Student: What surface does this antibody Fv cover on its target, the IrrE N-terminal-like domain-containing protein from Gammaproteobacteria?

The target sequence is: MLDPRNEAQKVLSRLWCDSQFPVDPVTICKSLGLEVVEMALPDKVSGALIKEAGVDPVIVLHQDDHLNRKRFSCAHELGHYISRIESDNTDKEYEYIDLRGPSASTGEDEEEVFANQFAANLLMPNEEVKRLHRKKVAHFEMAIHFGVSVEALKYKLNALELL

The starting Fv is: VH: QVQLQQSGPRLVRPSQTLSLTCAISGDSVTNKQFAWNWIRQSPSRGLEWLGYTFLGLSWRNDYAVSVKSRITVNPDTSRNQFTLQLNSVTPEDTALYYCARGNLLGGMKYWGQGTLVTVSS VL: QSALTQPASVSGSPGQSITISCTGTSSDVMKGNDVSWYQQHPDKAPKVLLYYVSNRRSGVSSRFSGSKSGNTASLTISGLQAEDQADYHCSSLNSSFQTVFGGGTKLTVL

This is the structural model for those sequences.
Amino acid sequence: MLDPRNEAQKVLSRLWCDSQFPVDPVTICKSLGLEVVEMALPDKVSGALIKEAGVDPVIVLHQDDHLNRKRFSCAHELGHYISRIESDNTDKEYEYIDLRGPSASTGEDEEEVFANQFAANLLMPNEEVKRLHRKKVAHFEMAIHFGVSVEALKYKLNALELL
Amino acid sequence: QVQLQQSGPRLVRPSQTLSLTCAISGDSVTNKQFAWNWIRQSPSRGLEWLGYTFLGLSWRNDYAVSVKSRITVNPDTSRNQFTLQLNSVTPEDTALYYCARGNLLGGMKYWGQGTLVTVSS
Amino acid sequence: QSALTQPASVSGSPGQSITISCTGTSSDVMKGNDVSWYQQHPDKAPKVLLYYVSNRRSGVSSRFSGSKSGNTASLTISGLQAEDQADYHCSSLNSSFQTVFGGGTKLTVL
């Protein structure tokens, strides 16, 4: 069972070494050999993770999403990718197409919870959130610092019991 | 199939540098999914992870604290291999040395055949 | 001394179940679920059996299972067979996400 905080901390430690904020999920994806592209998607599809044999894996983002939404969607799909490759240590060629709808309540609720928590922990690491909270930084300034919506920040603060 | 083939000297004098090579077939040392590890094994310490190299945006290394001042792990992309250099060896560095490919969670699935290195006068 | 403690030896008879423990000895290790188990026969390289506590590598028998509670992970081998006689090593990550191995356990099949 994957721990989304632990996985995000590993990725940051190995691939984002300089503690810069905001964390750039596209750069991290490129470090892992993923491509990130934007395109028009069907109305109920918010993103995709695609792997074809012999081709680098691709994260697809909805071209019309707000910048902060694209950042979160990229981190979210990265979470799915991490979960998939960490769970399958076979090195076999693999193919998959994972389309993300707007609904989170499917038979894969645990996978979506993991991906959301991974994204939140990747973009808003606990120690940096606590640091800014201790300095009494305003919530909108914290949201700018992390490159997330104020709503996402407030969710994170609540999870840390800092509201 | 991924295979790791080790080479290098089996006897090294104290104070000299131990150098080992791990040649890769069936994969590339530039594969960003994996890290390229060195591990050693001795009766007194069991298995001991020494360090790795991997390609992110640039080449990255990490080394165990116990050897950090003496170790270097380098890729060689032109020959599709990676190397271990361990400086200033003592008899306590006598061990069976392995190279291995690993990823973030899955452990080290592919190992070299092992090279027994003896450090003595 | 190893930051992960395993018993030095364990024995069992064919058909029995045995369990090998792996316990973090400090706050620096075994915090997450990055636990792997390796089997090593004489004169062979270690072979990963389980990763992330309980996931079996493709081709590994379902007789091998893993669990973790707090800072202790366990490998259980059911239906013990002669070919299971080997050394078994656990590994985990420390707080810097570096690999740490246990001291190893020699399994004897009686």

Tutor: It covers a mostly helical patch, including target K10, R14, L15, S31 and Y81, along with the N-terminus and nearby loops. All structures and binding effects here are predictions, not measurements. Numbering runs sequentially along each chain, without an antibody scheme.

Student: Call the running best design the template. What does light F97V do to it in trial 1?

Tutor: Predicted affinity falls sharply. In CDR-L3, light F97 lies against target Q9, K10 and S13, and its backbone hydrogen-bonds to target R14. The valine variant cannot be placed reliably, perhaps because its short, branched side chain cannot span that stretch of helix.

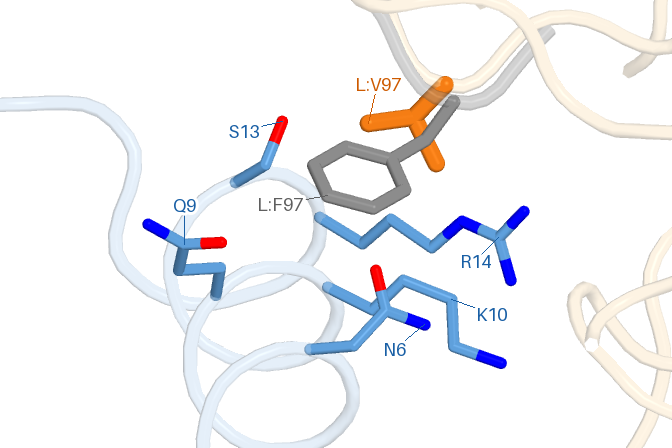
Light F97V overlaid on the template's pose near target Q9, K10 and S13, with the old side chain gray, the new one orange and target residues blue. Throughout, dashed lines are the polar contacts of just the one model drawn; the text goes by what most predictions agree on, which may be fewer bonds.

Student: And trial 2, light Y52W?

Tutor: It is predicted to be strongly deleterious. This CDR-L2 tyrosine rests on target L2, and tryptophan leaves the binding mode uncertain. The larger ring may not fit, or the hydroxyl may be missed.

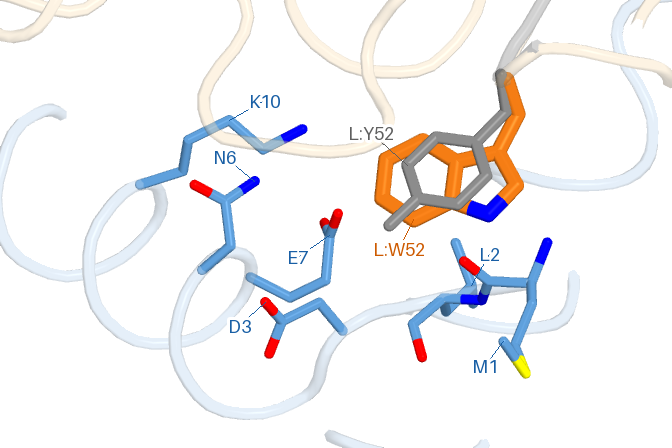
Light Y52W on the template's pose, near target M1, L2 and E7.

Student: What about heavy L104Q in trial 3?

Tutor: Predicted affinity falls a long way. The CDR-H3 leucine leans on target R14, whereas glutamine yields no dependable complex. Arginine has a hydrocarbon stem, so a nonpolar neighbour plausibly suits this spot better than an amide.

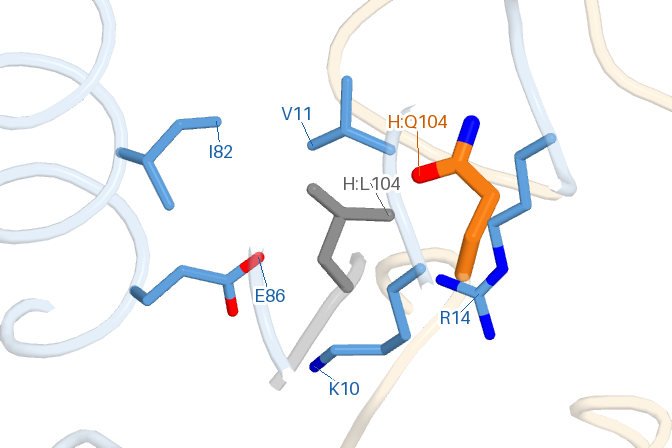
Heavy L104Q on the template's pose, near target V11, R14 and I82.

Student: Trial 4 is heavy F54V. How does it fare?

Tutor: A large fall in affinity is predicted. The CDR-H2 ring meets target L15 in a hydrophobic contact. The variant has no trustworthy placement, so the cause could be either shorter reach or altered support for the loop.

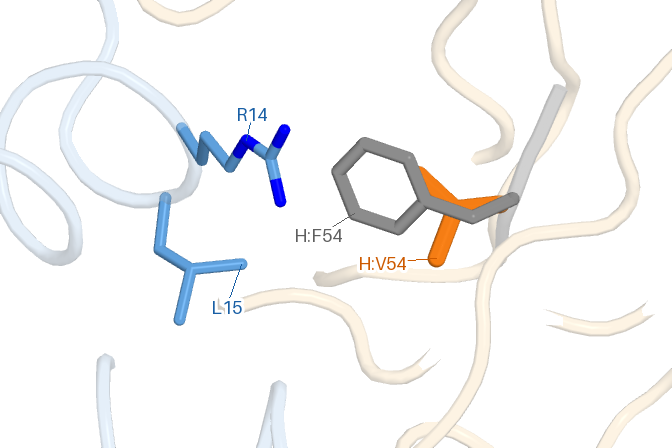
Heavy F54V beside target R14 and L15.

Student: What happens with heavy L105N in trial 5?

Tutor: This substitution is predicted to be highly deleterious. In CDR-H3, heavy L105 sits against target K10, and with asparagine the model settles on no clear arrangement. Burying a polar amide in leucine's place is probably costly.

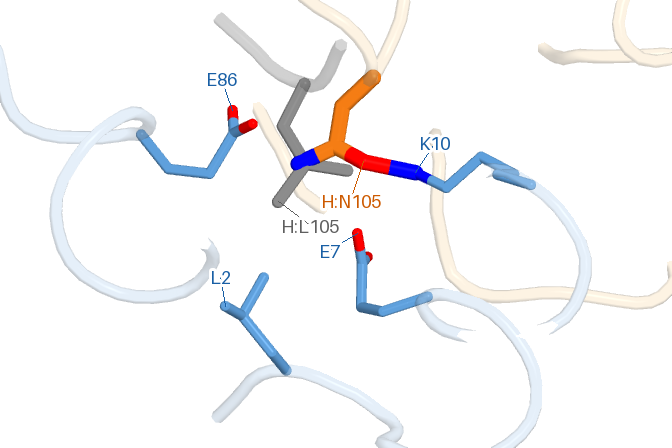
Heavy L105N among target E7, K10 and E86.

Student: Trial 6 combines heavy K109E with light S58D/F97T. What follows?

Tutor: Predicted affinity falls steeply. Heavy K109 only grazes target N89, T90 and D91, and light S58 brushes target K92, while light F97 makes substantial contact. The new contacts are uncertain. Losing the ring is a reasonable suspect, but the added negative charges may contribute.

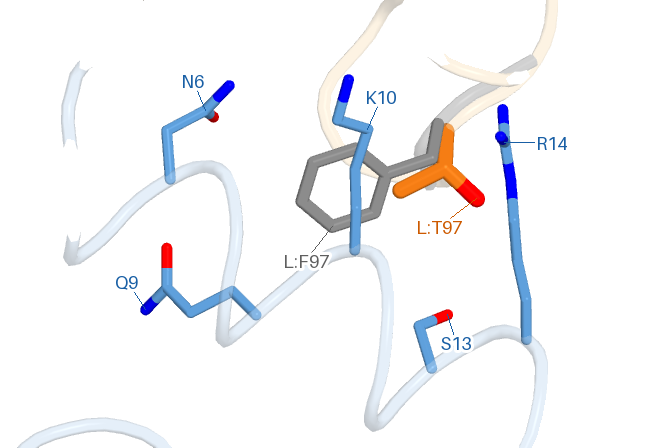
Light F97T on the template's pose, near target Q9, K10 and S13.

Student: And light F97L alone, in trial 7?

Tutor: It too is predicted to be strongly deleterious, with no convincing bound structure. Leucine remains hydrophobic, which suggests that the ring's size and flat shape matter against the target helix.

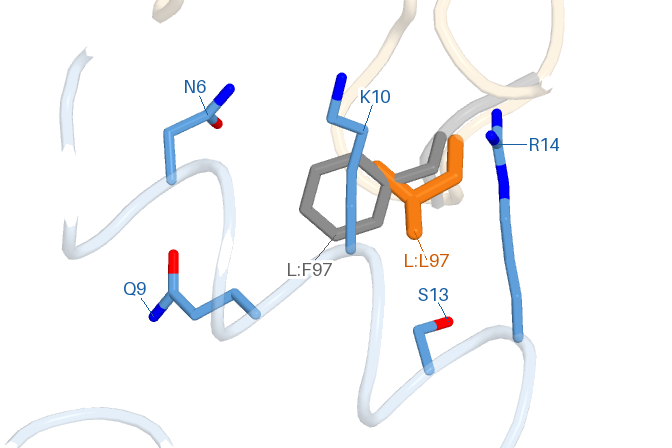
Light F97L on the template's pose, facing target Q9, K10 and S13.

Student: How about trial 8, light L93N/S96G/F97Y?

Tutor: Predicted affinity falls far below the template's. Light L93 skims target K10 and R14, and light S96 skims target S13. Tyrosine preserves a ring at light 97, yet the complex is unresolved. Its hydroxyl, the new amide or glycine's flexibility could each be responsible.

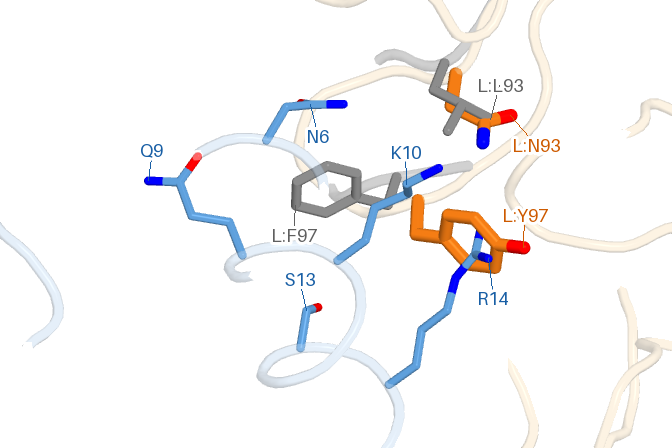
Light L93N/F97Y on the template's pose, near target K10, S13 and R14.

Student: What does heavy L105A do in trial 9?

Tutor: The prediction is again highly deleterious, so the starting design remains the template. No reliable placement emerges, and alanine probably cannot reach target K10 as leucine does. Together with asparagine, it suggests a need for nonpolar bulk.

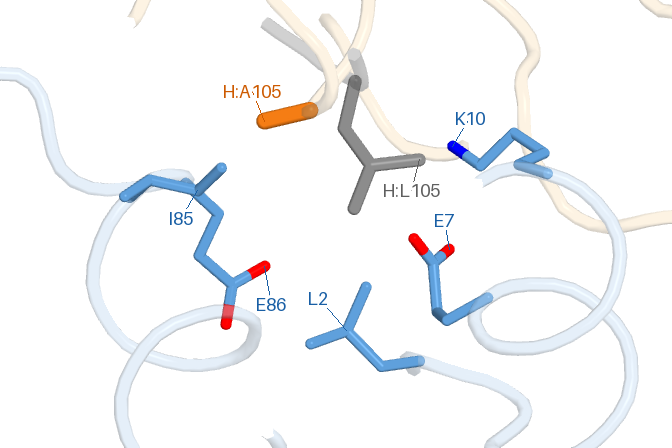
Heavy L105A near target K10, I85 and E86.

Student: And heavy G107P in trial 10?

Tutor: Predicted affinity rises greatly, and this variant becomes the template. Neither glycine nor proline steadily touches the target, so proline may act by restricting the shape of CDR-H3. Backbone hydrogen bonds appear from heavy G106 to target E86 and from light Y52 to the backbone of target M1. Heavy L57 shifts from target T27 to K30, while heavy K32 loses its packing with target S31, and heavy L104 with target R14.

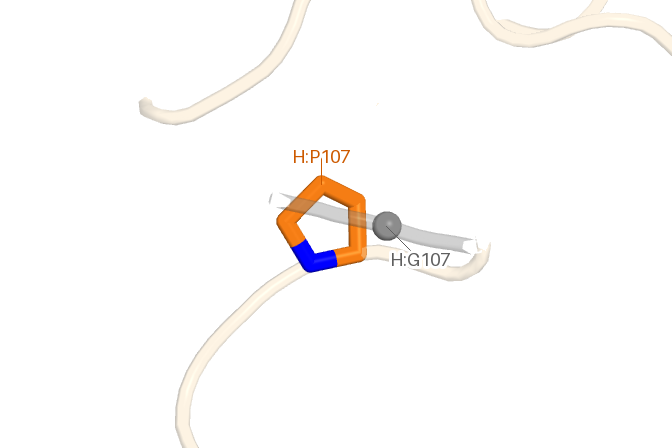
Heavy G107P, with no target residue near enough to draw.

Student: Trial 11 makes heavy F34A/L104V/M108P. What is the result?

Tutor: The set is predicted to be beneficial and joins heavy G107P in the template. Heavy V104 keeps the backbone hydrogen bond that leucine now makes to target R14, but gives up leucine's contact with target L15. Heavy positions 34 and 108 have no persistent target contact before or after. Light Y52 also loses its contacts with target E7, and heavy L105 with target E86. These losses do not explain the gain, and no single substitution can take the credit.

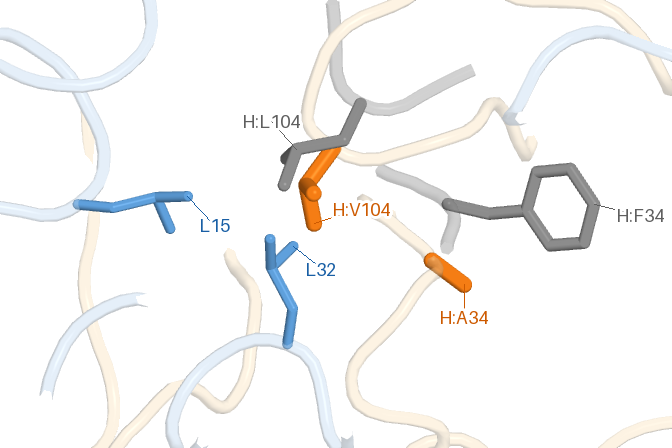
Heavy F34A/L104V with target L15 and L32.

Student: What about heavy G56H/L57Y/L105R in trial 12?

Tutor: Predicted affinity falls sharply. In the template, heavy G56 scarcely reaches target S31, heavy L57 lies on target K30 and S31, and heavy L105 nestles against target K10 and V11. The variant's position is uncertain. Arginine beside target K10 could bring charge repulsion, though the bulkier CDR-H2 residues may also interfere.

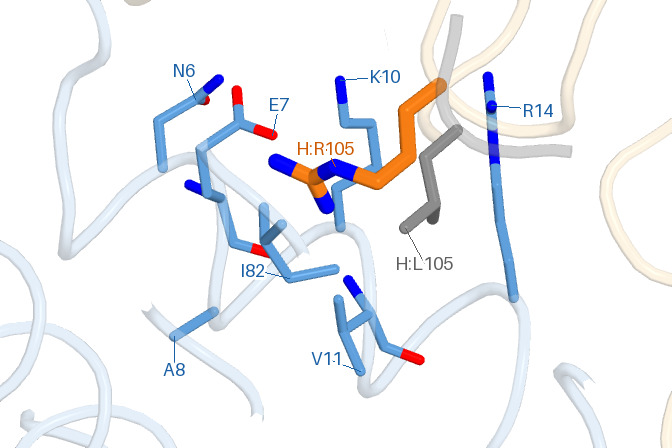
Heavy L105R on the template's pose, near target E7, K10 and V11.

Student: Trial 13 pairs heavy K32R/N103S with light F97G. How does it compare?

Tutor: It is predicted to be deleterious, so the template stands. Heavy R32 keeps lysine's contacts with target L32 and G33 but loses S31, which the template touches again. Heavy S103 trades packing on target I85 for a hydrogen bond to E86. Light G97 retains the backbone bond to target R14 without the ring's packing. Light Y52 gains hydrogen bonds to target K10 and E86, and light L93 settles against K10, but these apparently fail to compensate.

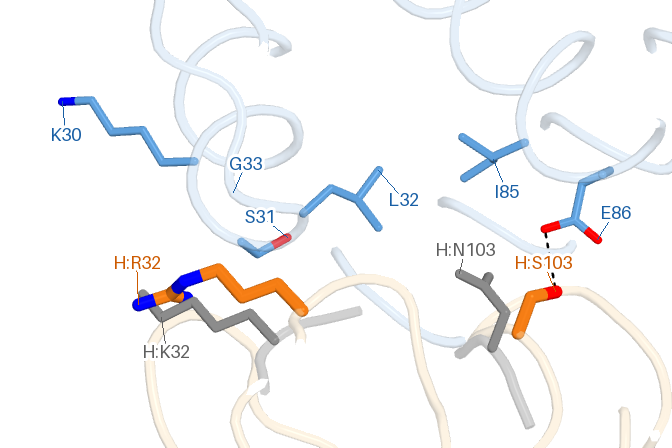
Heavy K32R/N103S with target S31, L32, G33, I85 and E86.

Student: And heavy Y52N in trial 14?

Tutor: It is predicted to be neutral and is not carried forward. Tyrosine's hydrogen bond to target R14 disappears, asparagine makes no lasting contact, and heavy F54 comes off target L15. Neither interaction seems essential in this template.

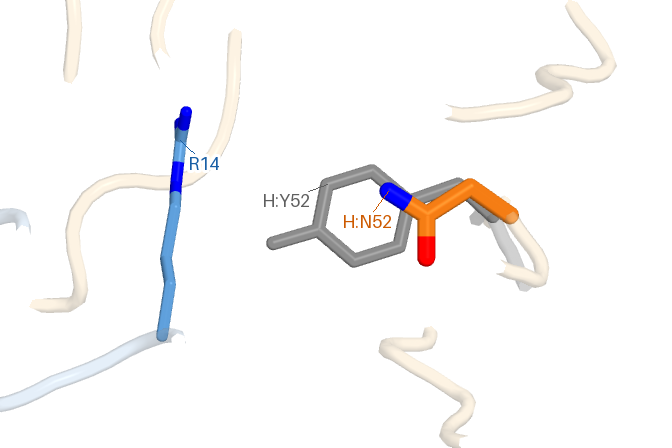
Heavy Y52N beside target R14.

Student: Which design ranks best overall?

Tutor: The trial 11 design, carrying heavy F34A/L104V/G107P/M108P. Its predicted affinity is far above that of the start, and its interface is modelled confidently.

Its sequence is: VH: QVQLQQSGPRLVRPSQTLSLTCAISGDSVTNKQAAWNWIRQSPSRGLEWLGYTFLGLSWRNDYAVSVKSRITVNPDTSRNQFTLQLNSVTPEDTALYYCARGNVLGPPKYWGQGTLVTVSS VL: QSALTQPASVSGSPGQSITISCTGTSSDVMKGNDVSWYQQHPDKAPKVLLYYVSNRRSGVSSRFSGSKSGNTASLTISGLQAEDQADYHCSSLNSSFQTVFGGGTKLTVL

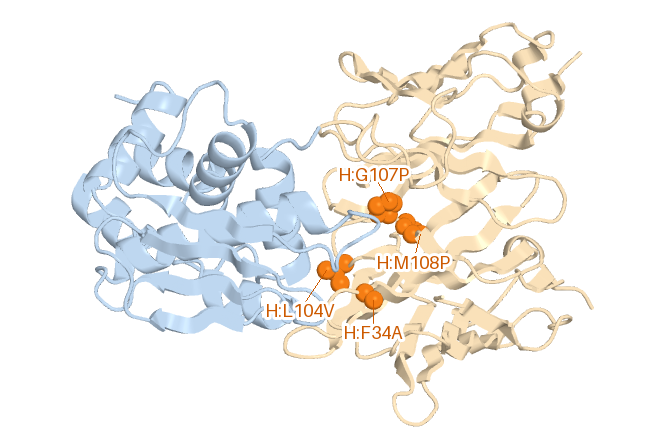
The whole final complex, with the target pale blue, the binder pale orange and side chains that differ from the start as orange spheres.

Student: What does this target want from a binder?

Tutor: The predictions favor hydrophobic cover for the helix around target K10: phenylalanine at light 97, leucine at heavy 105, and a nonpolar leucine or valine at heavy 104. They prefer tyrosine to tryptophan at light 52, and phenylalanine to valine at heavy 54, although that ring's contact with target L15 appears dispensable. Modelled salt bridges join light D34 to target K10 and heavy K109 to target D88, though neither is tested alone.

They also favor proline at heavy 107, probably for loop shape, with heavy F34A/L104V/M108P supported only as a group. They argue against removing the ring at light 97, placing an amide at heavy 104, or using a small or polar side chain at heavy 105.